The starting design was a 112-residue nanobody modeled against a DUF3825 domain-containing protein from Coriobacteriales. All structures here were computed, so every effect on binding is a prediction rather than a measurement.

Target sequence: MLVSFEYLPCRVRFAEDPSELVFDYRLPIRSNIDHILGDEENLTRIPASLMGEGNSLLLRRAFEGAVVEAARRAAANYTLAVPQFYGARIQLLLPLCLTGDKPELALTIQREDGFYAARTCLTLDMAYNNARLICRPETSWIKR

Starting nanobody: EVQLVESGGGLVQAGGSLRLSCVASGITLENRFLAWYRQPPGNERDWVATIHKDTERYADSVKGRFTVSRDNAKNTLYLQMNSLEPEDTATYYCWDYKNDIWGQGTLVTVSS

The predicted pose of the binder on its target:
Amino acid sequence: MLVSFEYLPCRVRFAEDPSELVFDYRLPIRSNIDHILGDEENLTRIPASLMGEGNSLLLRRAFEGAVVEAARRAAANYTLAVPQFYGARIQLLLPLCLTGDKPELALTIQREDGFYAARTCLTLDMAYNNARLICRPETSWIKR
Amino acid sequence: EVQLVESGGGLVQAGGSLRLSCVASGITLENRFLAWYRQPPGNERDWVATIHKDTERYADSVKGRFTVSRDNAKNTLYLQMNSLEPEDTATYYCWDYKNDIWGQGTLVTVSS
């Protein structure tokens, strides 16, 4: 496919509203964790350590905590929010630390009127590949 | 009502093979996130394998020896276990993530 070589949205279309490219710490993140974890494709991305004894409540709580922490970290350091283009919209990628301090997944959030809607999660490899289609990410938590 | 019933367990010598079955009723297994777990005697339940659509994942301890698969026509989840070791001795359970439903288990004993 030639789309990735001729696709330059960062320089033209995404620059038309630069406020969408930067995390606004004043906007809350609204997430429906049951919806995110109800998409069973997302479960294929969960770290093996969280598969453990088959405890869905533990998994849900790990996600809830990771989202809260991701918002806190992005409020303190806006460069942790990495833009991607999806569904003709700008989304931001936030690091999800599910089992410790190290990011294991990326949360996708989409700016709405007065809040961010958390949409889904991606592996770090998926997040890197999506982000680099706009601009190569320079943050430390998305690499290669 | 949703039920999962495992079968196919038994006594097998080290190096042998078994195929476990998990028959579902009350749900259709197609496109579901399904897993095999095992509980060795006196130990906690451990994850073995998962399947969702075409994506299969395996615990390191069974990778290359076990294969998870699904037969949509028979509404049955399978676990093919090859090159069995005594450490594979356990009660094996299937799990449907969406409903958080477990089968009653099937015992596999691997003799040395």

Numbering runs sequentially along each chain, not by an antibody scheme.

The nanobody used both its CDR loops and its framework. Its F33, H52, T55 and Y97 gathered around a helical patch of the target that included E40, L43 and T44. Framework residues Y37, W47 and W102, with W95 of CDR3, covered target A48, M51 and the loop from G52 to G54. Each trial applied swaps to the best nanobody so far, called the parent.

## Trial 1: CDR1 and CDR2

R32E/H52Q gave a large predicted loss. In the parent, R32 grazed target E40, while H52 lay against target E40, E41 and T44. The variant could not be placed reliably, but an added acid near those glutamates and the removal of a flat ring were both plausible causes.

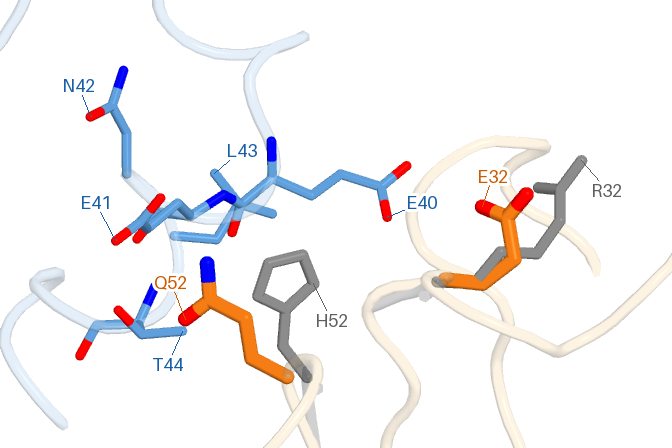
R32E and H52Q near target E40, E41 and T44, with old side chains gray, new ones orange and target residues blue. Here and below, any dashes link polar atoms that lie close in one sampled model; the description keeps to bonds found in a majority of the models.

## Trial 2: CDR2 and CDR3

T50V/D100E was a far poorer predicted binder. Binder T50 had only brushed target M51, and D100 had skimmed target G54 and S56. Such faint contacts did not explain why two conservative swaps left the binding mode uncertain.

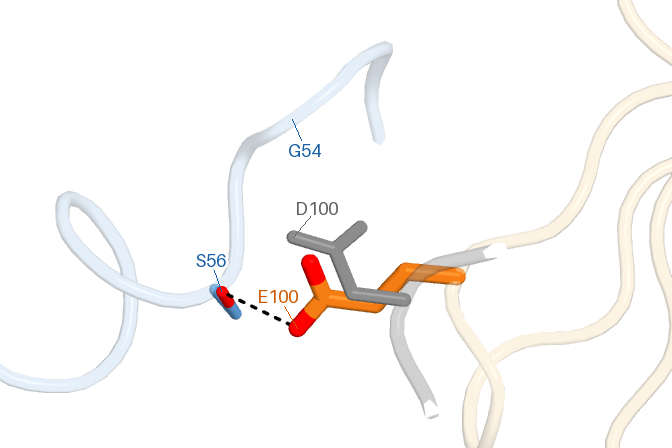
D100E beside target G54 and S56.

## Trial 3: CDR1 and CDR3

F33L/Y97F was expected to hurt badly. Binder F33 had rested on target E40, L43, T44 and M51, its backbone hydrogen-bonded to E40. Binder Y97 had touched target L43 and hydrogen-bonded to the backbone of L37. Leucine offers less flat surface and phenylalanine lacks the hydroxyl, so either swap could have unsettled the complex.

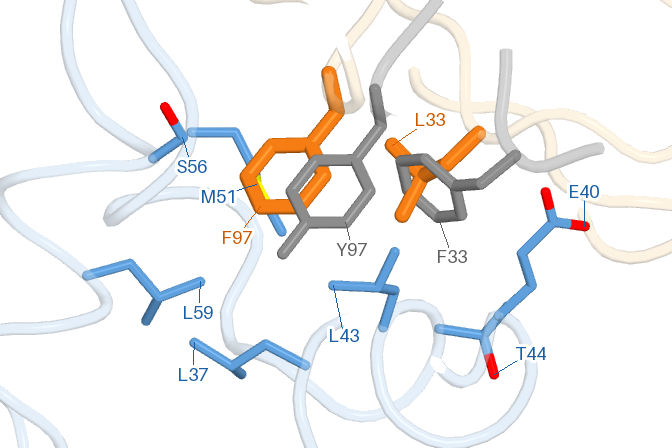
F33L and Y97F among target L37, E40, L43, T44 and M51.

## Trial 4: CDR1 and CDR2

F33L/R57N brought a steep predicted loss, with no dependable placement. Besides removing the ring at 33, it shortened binder R57, which had hydrogen-bonded to the target backbone at T44 and I46. Asparagine can donate such bonds, but may have lacked the reach.

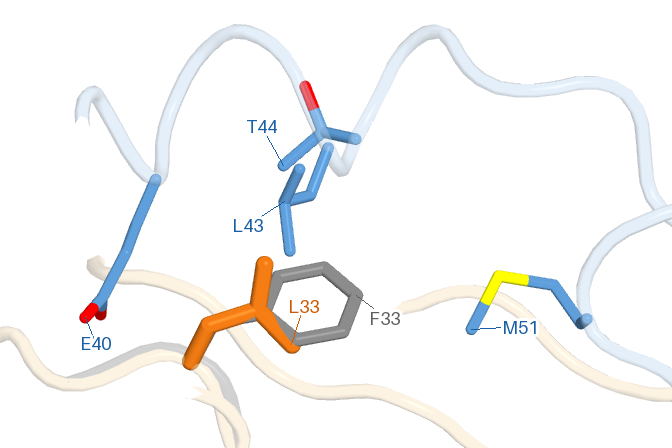
F33L with target E40, L43, T44 and M51.

## Trial 5: CDR1 and CDR3

R32K/F33I/Y97F was expected to be a much weaker binder. Lysine preserved the charge near target E40, but both binder residues resting on target L43 changed, and no clear arrangement emerged. Isoleucine may have been a poor substitute for the ring, although the lost hydroxyl at 97 was again a suspect.

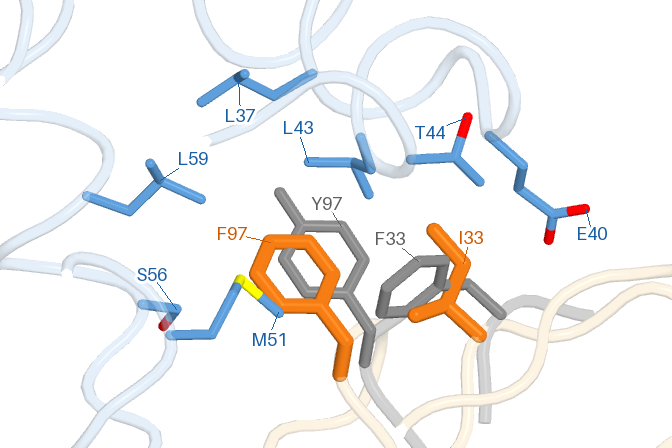
F33I and Y97F with target L37, L43 and M51.

## Trial 6: CDR1 and CDR2

For N31H/F33L/R57K, the predicted loss was large. Binder N31 had been at the fringe, just reaching target E40, so the other swaps were likelier causes of the uncertain docking. Lysine retains arginine's charge but lacks the forked guanidinium group that can bridge backbone carbonyls.

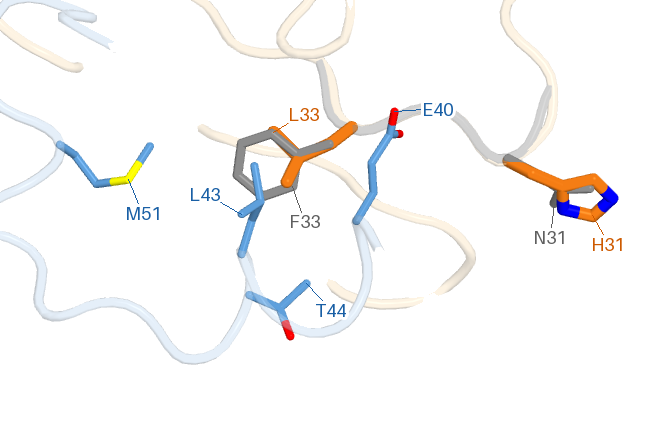
N31H and F33L near target E40, L43 and T44.

## Trial 7: CDR2 and CDR3

H52W/Y97V/D100L was a much poorer predicted binder, without a credible position on the target. Tryptophan may have been too bulky for the space histidine occupied beside target E40, E41 and T44. Valine at 97 probably could not reach target L37, and leucine at 100 made a peripheral site hydrophobic.

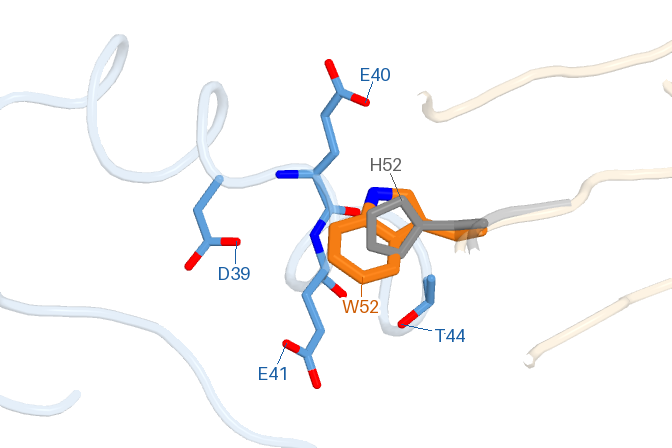
H52W against target E40, E41 and T44.

## Trial 8: CDR1 and CDR2

R32Y/T55L was expected to hurt considerably. The pair removed a positive charge near target E40 and replaced a small polar side chain on target T44 with a larger, nonpolar one. Either might have suited this polar surface poorly, but the model was too uncertain to show how.

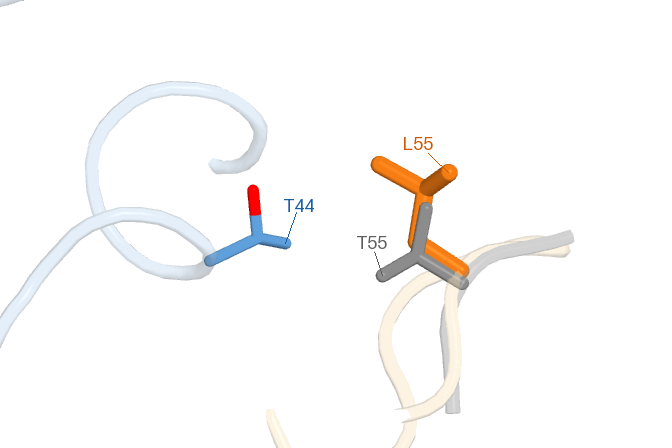
T55L next to target T44.

## Trial 9: CDR2 and CDR3

H52R/K98R produced a major predicted loss. Binder H52 had sat against target E40, E41 and T44, whereas K98 hardly reached E40. Two arginines would seem to complement those acids, yet the variant found no convincing fit. Shape may have mattered more than charge at 52.

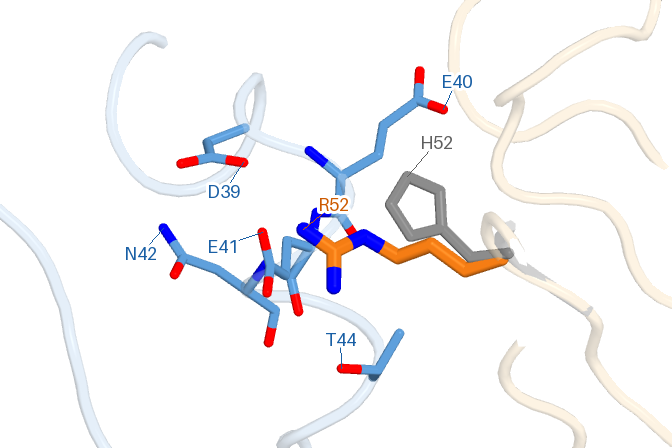
H52R near target E40, E41 and T44.

## Trial 10: CDR2

D54K/E56L/R57Q was expected to be a far weaker binder, and its placement was unresolved. Neither D54 nor E56 of the binder had touched the target consistently. That left the loss of R57, with its bonds to target T44 and I46, as the simplest explanation, though an altered loop shape was also possible.

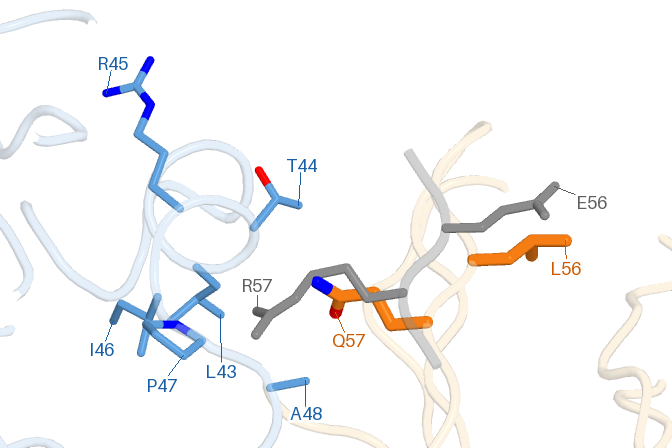
E56L and R57Q beside target T44, I46 and P47.

## Trial 11: CDR1 and CDR2

A large predicted loss followed R32L/F33R/T55D. Arginine put a charge where phenylalanine had covered the hydrophobic target residues L43 and M51, and aspartate added an acid by target T44, near the glutamates. Both looked chemically unfavorable, though no trustworthy complex was available to check.

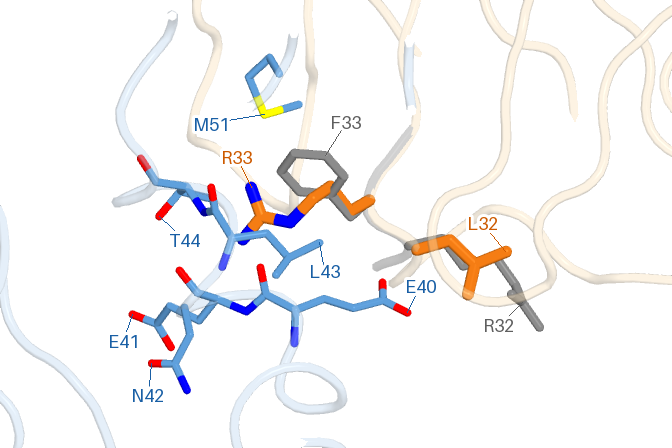
R32L and F33R with target E40, L43 and M51.

## Trial 12: across the CDRs

R32H/T55D/Y97I made a far poorer predicted binder, with no settled orientation. Isoleucine could not reproduce tyrosine's side-chain hydrogen bond to target L37. The other swaps made the binder more negative near an acidic patch, which may have compounded the damage.

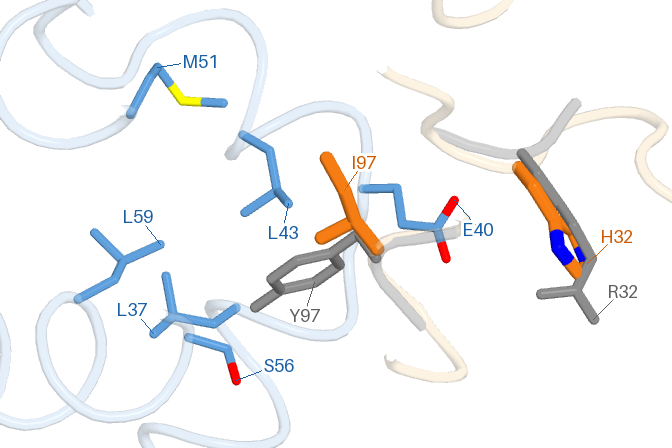
R32H and Y97I with target L37, E40 and L43.

## Trial 13: CDR1 and CDR3

R32K/D100N was expected to hurt severely. These mild swaps affected residues that only skirted the target, R32 at E40 and D100 at G54 and S56. The contacts offered no explanation for the loss of a defined binding mode, which suggested that the parent's fit was fragile.

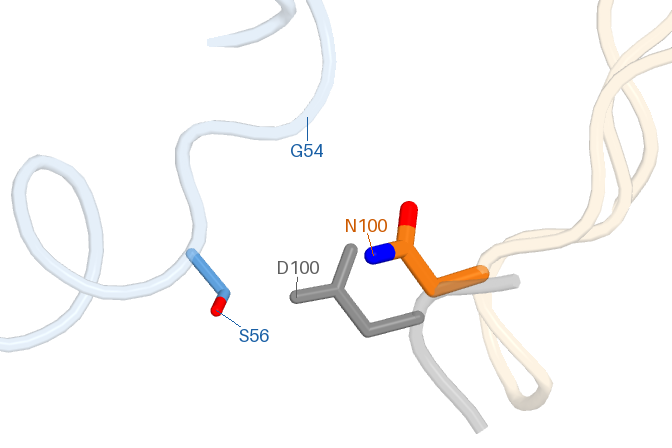
D100N near target G54 and S56.

## Trial 14: across the CDRs

R32E/R57Y/D100F was another large predicted loss, again without reliable docking. It reversed the charge near target E40, exchanged the arginine bonded to target T44 and I46 for a rigid ring, and put a hydrophobic group at the interface edge. Their effects could not be separated.

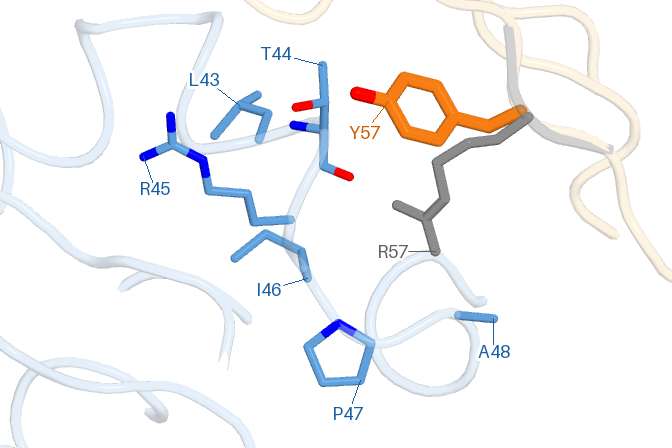
R57Y alongside target T44, I46 and P47.

## Trial 15: CDR2 and CDR3

T55H/K98R gave a predicted gain and became the parent. Binder H55 rested on target T44, as threonine had. Where lysine had scarcely met target E40, R98 lay against it and formed a salt bridge, and binder Y97 also gained contact with E40.

The salt bridge was an attractive explanation, but neither swap was tested alone. K98R had also been part of the loss in trial 9, so its value may have depended on the accompanying swap.

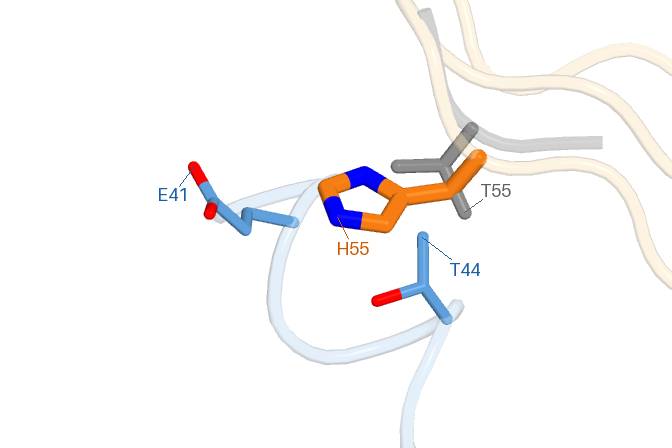
T55H with target E41 and T44.

## Trial 16: CDR2 and CDR3

H52Y/E56I/N99D was expected to be a stronger binder and became the parent, retaining H55 and R98. Binder Y52 met the same target residues as histidine had: E40, E41 and T44. Positions 56 and 99 made no persistent contact before or after.

The contacts therefore did not explain the gain. A single ring with a polar tip may have suited this site better than the glutamine, tryptophan or arginine tried earlier, but the other two swaps could have acted indirectly.

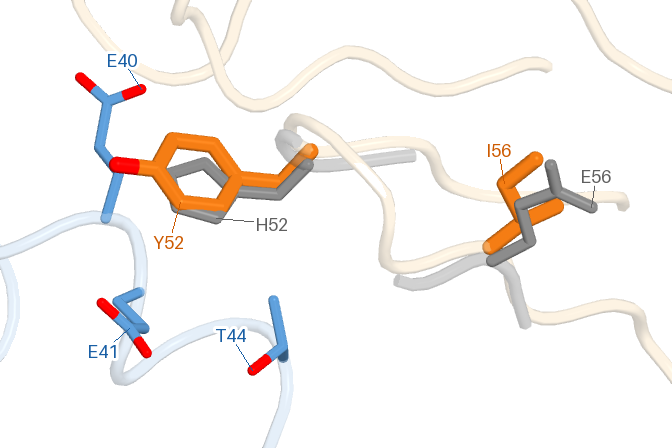
H52Y and E56I with target E40, E41 and T44.

## Trial 17: across the CDRs

R32V/T50E/D100A was a much poorer predicted binder than the new parent, and could not be positioned with confidence. All three original residues had made only glancing contacts. Glutamate at 50 may have buried a charge beside target M51, although every earlier variant altering 32 or 100 had also lost.

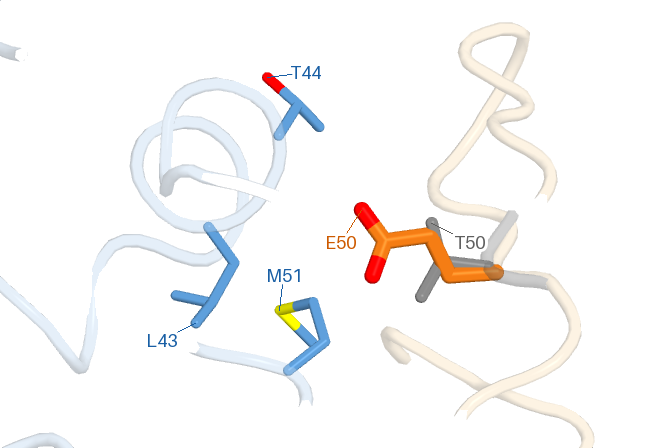
T50E near target L43, T44 and M51.

## Trial 18: CDR1

N31R/F33L led to a large predicted loss and an uncertain complex. Arginine offered a potential partner for target E40, which N31 had only grazed. Any benefit was apparently outweighed, perhaps by removing the ring from target L43, T44 and M51.

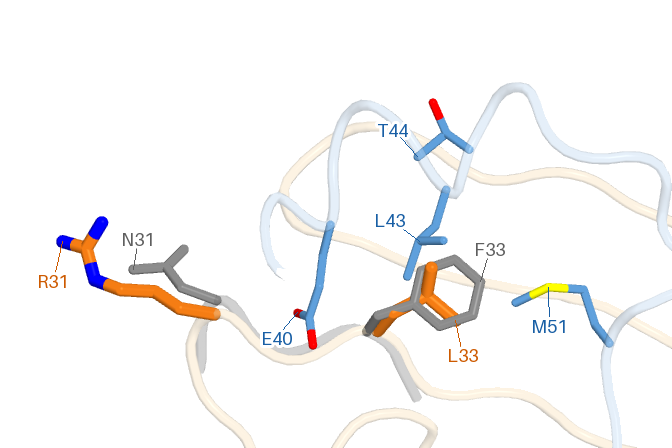
N31R and F33L with target E40, L43, T44 and M51.

## The resulting design

The best design came from trial 16 and carried H52Y/T55H/E56I/K98R/N99D. It was a far better predicted binder than the start, although its modeled interface was only moderately certain.

Final nanobody: EVQLVESGGGLVQAGGSLRLSCVASGITLENRFLAWYRQPPGNERDWVATIYKDHIRYADSVKGRFTVSRDNAKNTLYLQMNSLEPEDTATYYCWDYRDDIWGQGTLVTVSS

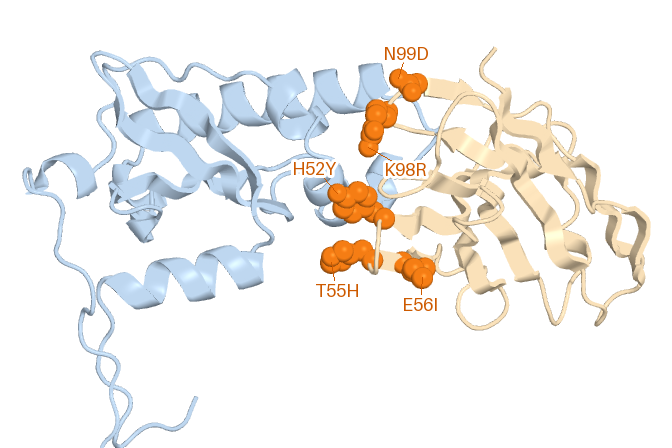
The whole final complex, with the target pale blue, the binder pale orange and side chains that differ from the start as orange spheres.

On the target's helical patch, the predictions favored aromatic side chains: binder F33 over L43 and M51, Y52 against E40, E41 and T44, H55 on T44, and Y97 on L43 with a hydrogen bond to the L37 backbone. They also favored arginines at binder 57, bonding to the target I46 backbone, and at 98, pairing with target E40. Binder Y37, W47, W95 and W102 supplied aromatic cover from target A48 to G54 but were never varied. Neither was binder E44, which remained near the like-charged target E53.

The predictions disfavored variants that replaced F33, R57 or Y97, put a flexible or oversized side chain at 52, or added acids at 32, 50 or 55. Even mild swaps at the peripheral binder positions 32 and 100 accompanied large losses. Because swaps always came in groups, these preferences were inferred from combinations rather than established for single residues.